# Shaping a nanobody against ribosomal protein L29

The target, 50S ribosomal protein L29 from candidate-phyla bacteria: MADGILSLQELERSRRQHIRELKLIERMTDEQFEIFKKNFSLGVCDPKIRRREAIEVLKSMILTNLSLQRQKETQSG

The starting nanobody: QVQLQESGGGLVEAGGSLRLSCLGSGLSGGLSYYGWFRQAPGKEREFVASIFTIVGITNYADSVKGRFTISRDNAKNTVYLQMSSLKPEDTAVYYCAGLNLLSRYVWGQGTQVTVSS

Backbone model:
């Protein structure tokens, strides 16, 4: 199934958002994260997600995003 | 467009087992997250289980821990919920949900699970 429709612009915008979220979450206490996550995408999808897990997931999403961007740029180049 | 399709629901006796499937179509790079939720008549939808596909982190609601297992078949782009030791209180419509790399939500239509006593 084709899913290479994600544009470089969408990838960049999403990556910037995830980086901002990561920086914010890294500076929170676990208690602050419990309040924050009620309106945070991963927390809405998984209300049991812990702060340390959210950090790990965000880092992996950022790395995957960068990998996909490189693949698209290589194919364009 | 990404779509999720649940299947595997049905009628089962208490103590029985059932495996739900969530098939993704239009997916690429995967959904970063798949979750199962359920909603019984007159109750709010509740979280059941989740898997963050890249890192393999899983979480379960306390009410199903030890009885349900979420897993993913990478080759088939399918997420499963293996349900064992089913109880009448597990009766509900079960929904699959996902979150893509752009943090956009995708929901399935639901599949009915009915556990008879």
């Amino acid at each position: 199934m084709a899913d290479g429709i994600l544009s470089l612009q969408e990838l960049e915008r999403s990556r910037r958002q995830h980086i901002r979220e990561l920086k914010l979450i890294e500076r929170m206490t676990d208690e602050q994260f419990e309040i924050f996550k009620k309106n945070f995408s991963l927390g809405v999808c998984d209300p049991k997600i812990r702060r340390r897990e959210a950090i790990e997931v965000l880092k992996s999403m950022i790395l995957t995003n960068l990998s996909l961007q490189r693949q698209k740029e290589t194919q364009s180049g | 467009q990404v779509q999720l399709q649940e299947s595997g629901g049905g009628l089962v006796e208490a103590g029985g087992s059932l495996r739900l499937s969530c098939l993704g179509s239009g997916l690429s790079g995967g959904l970063s997250y798949y979750g199962w939720f359920r909603q019984a008549p007159g109750k709010e939808r509740e979280f059941v289980a989740s898997i963050f596909t890249i890192v393999g982190i899983t979480n379960y609601a306390d009410s199903v821990k030890g009885r349900f297992t979420i897993s993913r078949d990478n080759a088939k782009n399918t997420v499963y919920l293996q349900m064992s030791s089913l109880k009448p209180e597990d009766t509900a419509v079960y929904y699959c949900a996902g979150l893509n790399l752009l943090s956009r939500y995708v929901w399935g239509q639901g599949t009915q699970v009915t556990v008879s006593s």

The site is mostly helical, with hydrophobic target residues such as L42, V57 and M61, plus a loop carrying charged D46 and K48. All three binding loops of the nanobody (CDR1–3) and part of its framework meet this surface. Numbering runs sequentially along each chain, not by an antibody scheme. Every structure and outcome here is computed, not measured.

Each trial mutates the reference, the best design so far, and is compared with it.

## Trial 1: S28→A, F52→W, I54→R

Q: Binder S28 grazes the target's N-terminus. In CDR2, F52 touches target D46, I49 and V57, and I54 touches target S60 and T64. What do these mutations do?

A: Predicted affinity increases, making this the reference. W52 reaches target L42 and hydrogen-bonds to D46, while R54 hydrogen-bonds to target T64. Both plausibly help by adding a hydrogen-bond donor while keeping their packing.

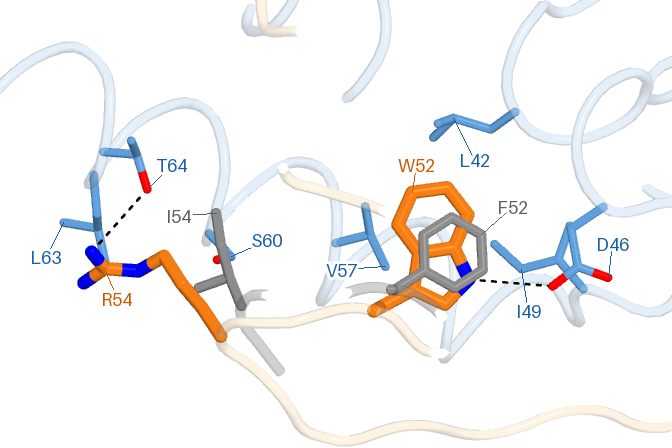
F52→W and I54→R (old side chains gray, new orange) near target L42, D46 and T64 (blue). The close-ups each come from a single predicted structure, whose polar contacts are dashed; some don't hold up in repeat predictions, and the text doesn't count them.

## Trial 2: A28→I, N100→T, Y105→D

Q: Binder A28 and N100 only brush the target, while Y105 touches target C45 and hydrogen-bonds to its backbone. How does replacing them turn out?

A: The predicted gain is large, and all three mutations carry forward. D105 has no stable contact, but binder L99 and L101 gain contacts with target C45 and N65, respectively. CDR3 may settle better, though the contacts hardly explain so large a change.

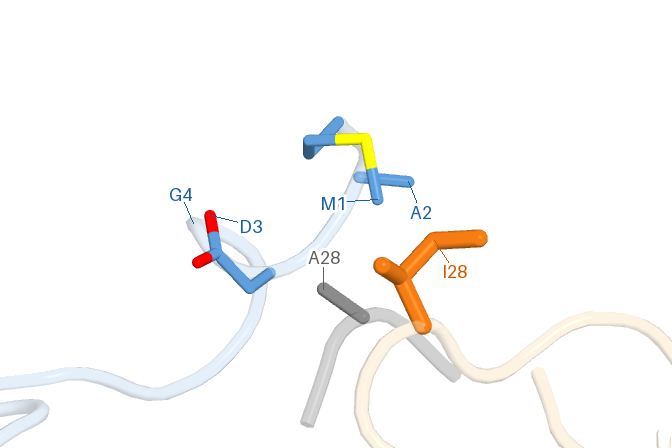
A28→I beside target M1, A2, D3 and G4.

## Trial 3: I57→R, L101→Y

Q: Binder I57 lies against target E53 and E56. L101 touches target M61, T64 and N65, and its backbone hydrogen-bonds to S14. What happens with larger side chains?

A: The modelled interaction gets much weaker, so the reference stands. R57 forms a salt bridge with target E56, but Y101 trades target S14, M61 and N65 for L6 and L68. The ring may fit poorly where leucine sat.

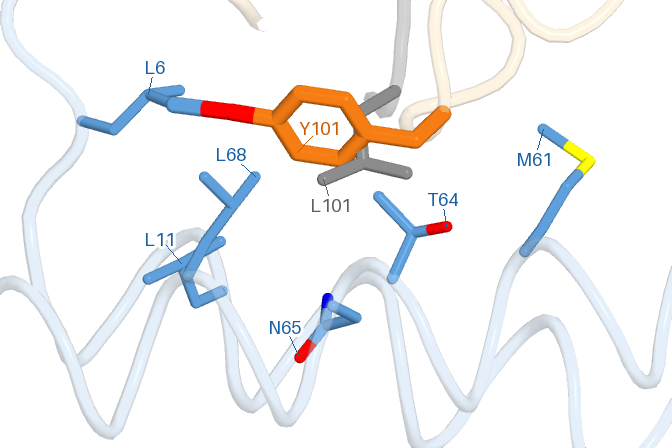
L101→Y among target L6, M61, T64, N65 and L68.

## Trial 4: G26→D, Y33→D, N59→A

Q: Binder G26 has no regular partner, Y33 touches target C45 and bonds to its backbone, and N59 hydrogen-bonds to target D46 and E53. What follows from changing them?

A: A large predicted loss leaves the reference unchanged, and the variant cannot be placed reliably. Alanine cannot make asparagine's side-chain hydrogen bonds, and D33 may be repelled by target D46.

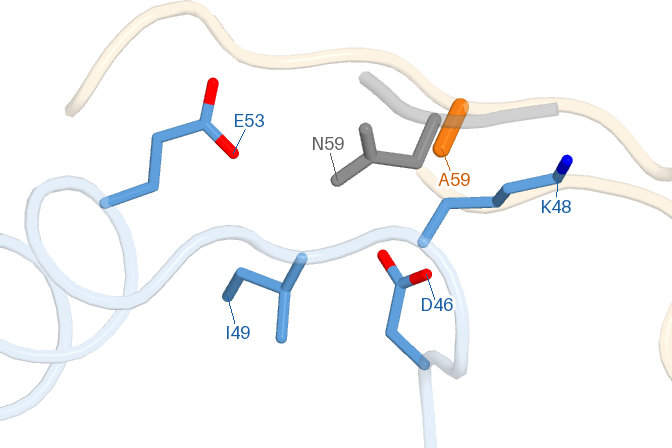
N59→A near target D46, K48 and E53.

## Trial 5: Y33→M, R54→T, L101→V

Q: Binder Y33 bonds to target C45, R54 bonds to target T64, and L101 rests on target M61, T64 and N65. How do the replacements compare?

A: Predicted affinity is about the same, and the reference stays. M33 touches target C45 without a hydrogen bond, T54 bonds to target S60, and V101 keeps leucine's packing but loses the backbone bond to target S14. Hydrophobic contact may be enough at binder positions 33 and 101.

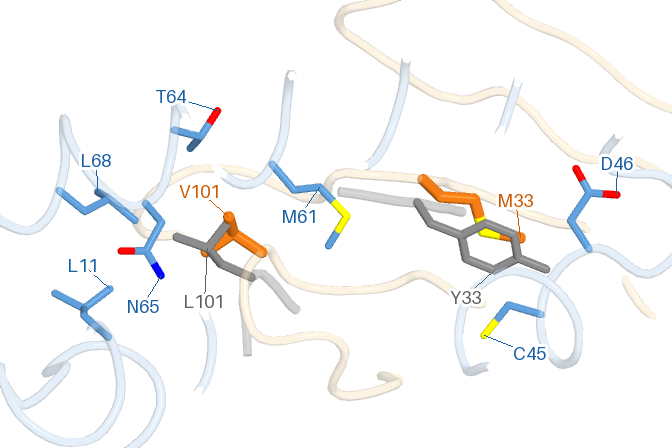
L101→V and Y33→M with target C45, M61, T64 and N65.

## Trial 6: S32→T, Y33→D, V55→T

Q: Binder S32, Y33 and V55 touch target M61, C45 and E56, respectively. What is expected here?

A: The set is expected to hurt badly and is dropped. No dependable complex emerges. The threonine substitutions change size little, so suspicion falls on placing a negative charge at binder position 33.

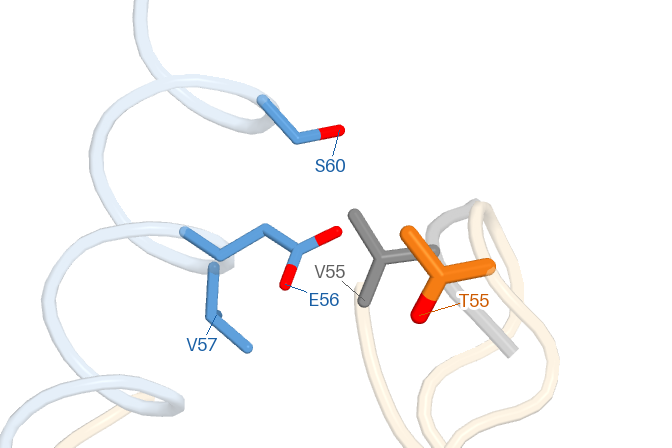
V55→T, overlaid on the reference's binding position, near target E56, V57 and S60.

## Trial 7: Y33→G, S103→V

Q: Binder Y33 engages target C45, and S103 in CDR3 hydrogen-bonds to target H18. What if neither carries a hydroxyl?

A: Predicted affinity decreases, and the reference holds. Neither new residue keeps a stable contact, and binder L102 leaves target E10. Lost packing and hydrogen bonds probably both contribute.

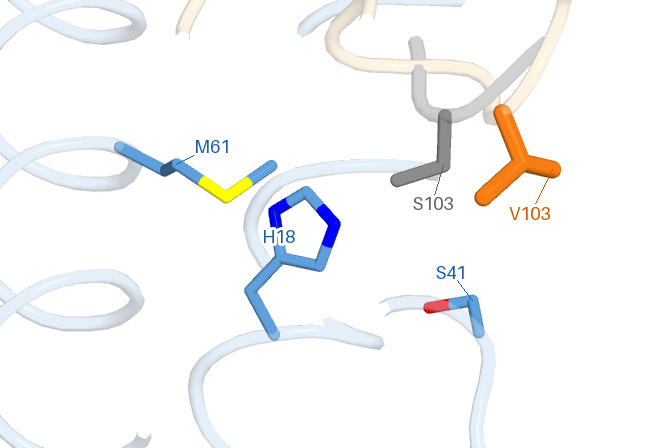
S103→V near target H18, S41 and M61.

## Trial 8: N59→R, L99→P, L101→G

Q: Binder N59 bonds to target D46 and E53, while L99 and L101 lean on target C45 and the M61 helix. How does this trio fare?

A: It brings a large predicted loss and is discarded. The binding arrangement is too uncertain to read. Proline and glycine may disturb CDR3's shape while removing hydrophobic surface, and arginine may crowd target K48.

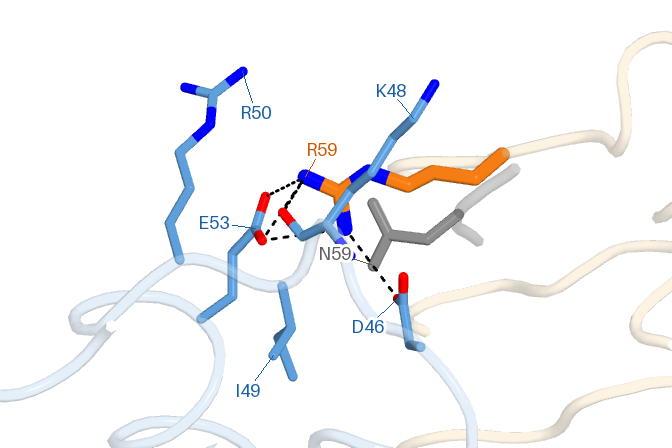
N59→R near target D46, K48 and E53.

## Trial 9: S50→P, S103→N

Q: Binder S50 and S103 hydrogen-bond to target D46 and H18, respectively. What comes of exchanging both serines?

A: The modelled interaction weakens sharply, so neither mutation is kept. N103 still bonds to target H18, whereas P50 touches target D46 without bonding. Proline is the likelier cause, since it removes the hydroxyl and may distort the strand entering CDR2.

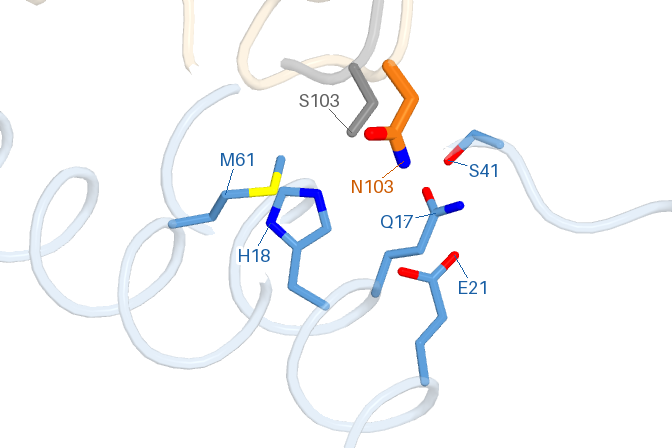
S103→N beside target Q17, H18, E21 and S41.

## Trial 10: R54→K, I57→T, L99→F

Q: Binder R54 meets target T64, I57 meets target E53 and E56, and L99 meets target C45. Does affinity shift?

A: Predicted affinity decreases greatly, and the reference remains. F99 spreads across target S41, L42, C45 and M61, but T57 loses target E56, and K54 keeps only the hydrogen bond to target T64. Extra contacts need not mean a better fit: the ring may crowd its neighbours.

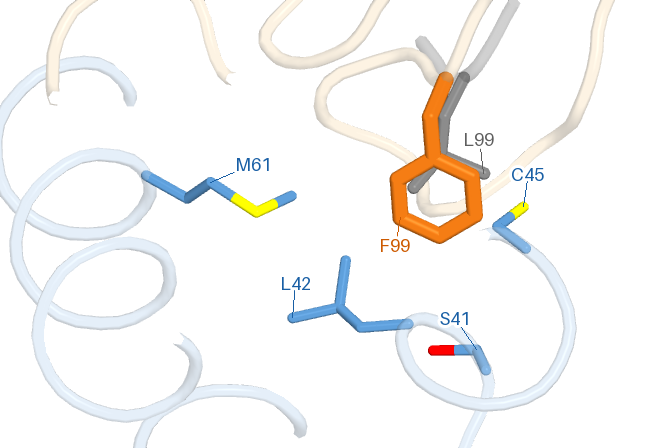
L99→F among target S41, L42, C45 and M61.

## Trial 11: G30→L, L101→I

Q: Binder G30 in CDR1 has no lasting contact, and L101 touches target S14, M61, T64 and N65. What do these aliphatic replacements bring?

A: They bring a predicted gain, and the variant becomes the reference. L30 reaches target L6. I101 gives up target M61 and the S14 bond but adds L68. Covering these target leucines plausibly helps, although neither mutation is tested alone.

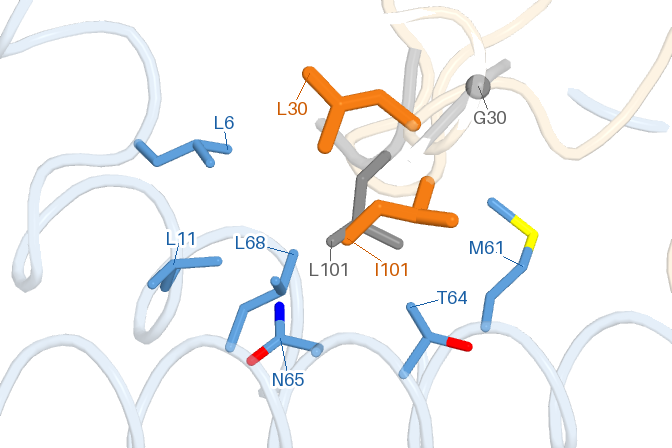
L101→I and G30→L with target L6, M61, T64, N65 and L68.

## Trial 12: Y33→G, V55→S

Q: Binder Y33 sits against target C45, and V55 against target E56. What happens when both shrink?

A: The pair is expected to hurt severely and is not retained. No trustworthy placement is found. Glycine leaves nothing to cover target C45, which probably accounts for part of the loss.

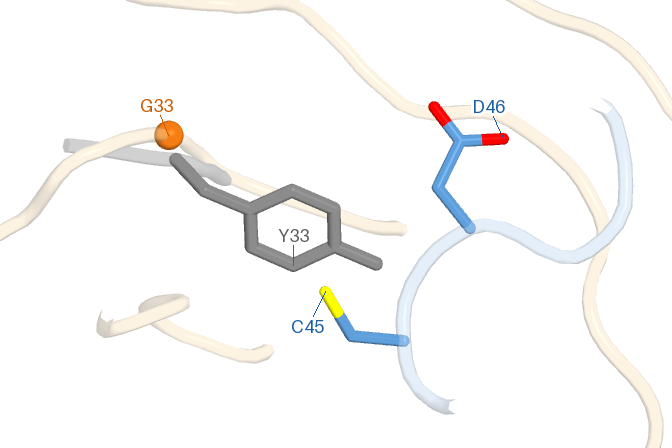
Y33→G, overlaid on the reference's binding position, beside target C45 and D46.

## Trial 13: S50→T, S103→D, R104→S

Q: Binder S50 bonds to target D46, S103 bonds to target H18 and S41, and R104 forms a salt bridge with target E10. How does the interface respond?

A: The modelled interaction gets far weaker, and the reference stays. T50 keeps its bond, but D103 loses target H18 and the salt bridge disappears. A more negative CDR3 may be a poor match near target E10.

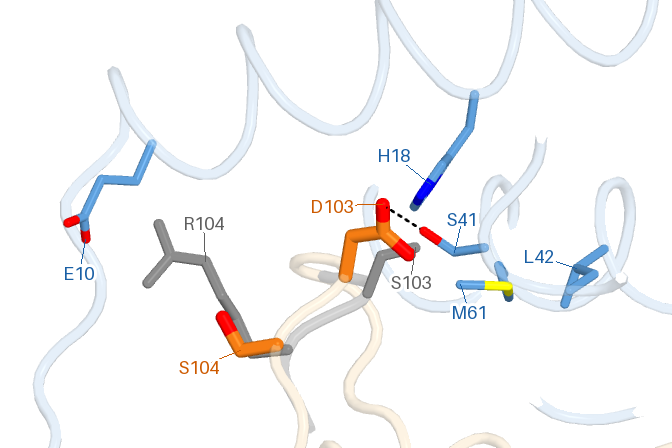
S103→D and R104→S near target E10, H18 and S41.

## Trial 14: S32→V, W52→S, L99→A

Q: Binder S32 touches target M61, W52 spans target L42, C45, D46, I49 and V57, and L99 skims target L42 and C45. What is the combined effect?

A: A steep predicted loss rules the variant out. V32 and A99 contact the target, but S52 has no steady partner, and binder Y33 shifts from target C45 to D46 and I49. Removing the indole ring probably leaves a central gap.

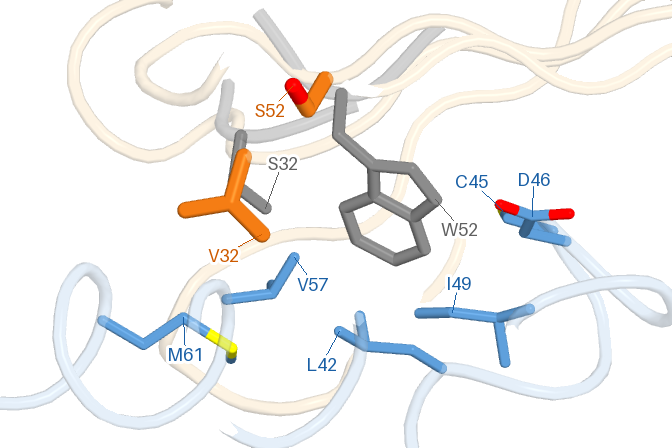
W52→S and S32→V with target L42, D46, I49, V57 and M61.

## Trial 15: S50→R, V55→M, L102→W

Q: Binder S50 bonds to target D46, V55 touches target E56, and L102 touches target L11 and S14. What does added bulk do?

A: Predicted affinity falls sharply, and the reference is kept. Without a reliable complex, the cause is uncertain. Arginine may not fit serine's space despite complementing target D46 in charge, and tryptophan may also crowd the interface.

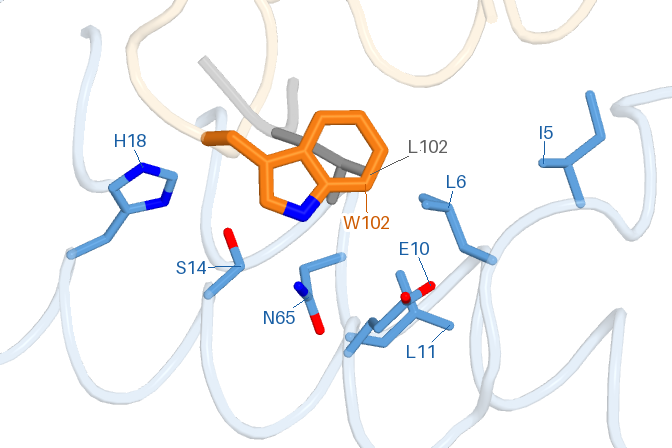
L102→W near target L6, E10, L11 and S14.

## Trial 16: I57→F, S103→T

Q: Binder I57 touches target E53, and S103 bonds to target H18 and S41. What do a ring and an extra methyl group change?

A: The modelled interaction is essentially unchanged, and the reference stands. F57 adds target E56, while T103 keeps target H18 but loses S41. Preserving hydrophobic character at one position and a hydroxyl at the other may suffice.

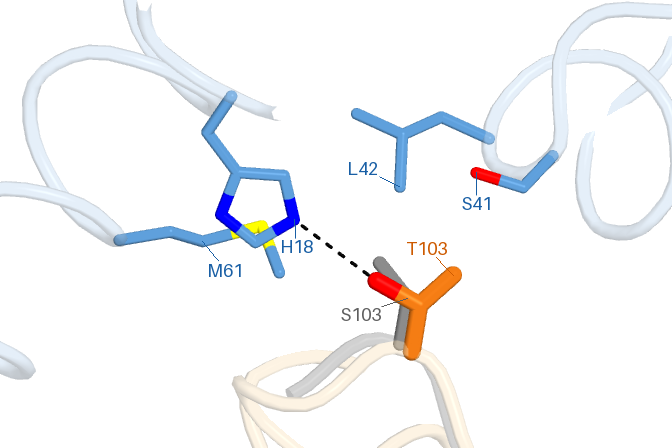
S103→T near target H18, S41, L42 and M61.

## What this target wants from a binder

The best design comes from trial 11: QVQLQESGGGLVEAGGSLRLSCLGSGLIGLLSYYGWFRQAPGKEREFVASIWTRVGITNYADSVKGRFTISRDNAKNTVYLQMSSLKPEDTAVYYCAGLTILSRDVWGQGTQVTVSS

It carries S28→I, G30→L, F52→W, I54→R, N100→T, L101→I and Y105→D, with a confidently modelled interface and a large predicted gain over the start.

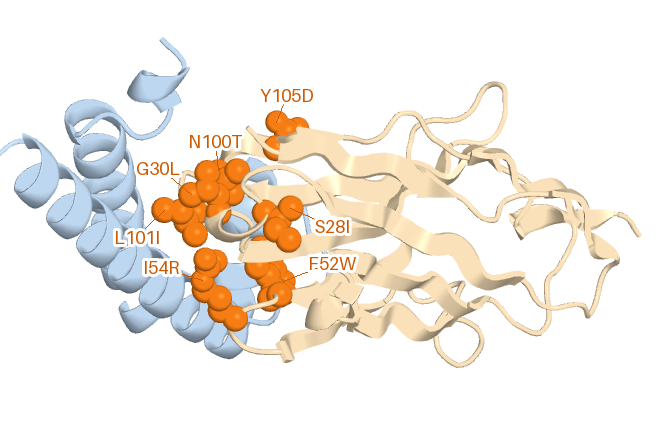
The final complex, with the target pale blue, the binder pale orange and mutated side chains as orange spheres.

Because mutations come in groups, individual preferences are inferences. At the centre, the predictions favor binder W52 across target L42, I49 and V57, with tyrosine or methionine at binder position 33 covering target C45. Binder S50, W52 and N59 hydrogen-bond to target D46, while framework F47 and D62 hold the target loop around K48.

Around this core, the predictions favor aliphatic side chains at binder positions 30 and 101, facing target L6 and L68, and a hydrophobic one at binder 57. They also favor hydrogen-bonding groups at binder 54 and 103, and a positive charge at binder 104 opposite target E10.

They disfavor combinations containing glycine or aspartate at binder position 33, a small residue at 52, a replacement for S50 or N59, or an aromatic ring at 99, 101 or 102.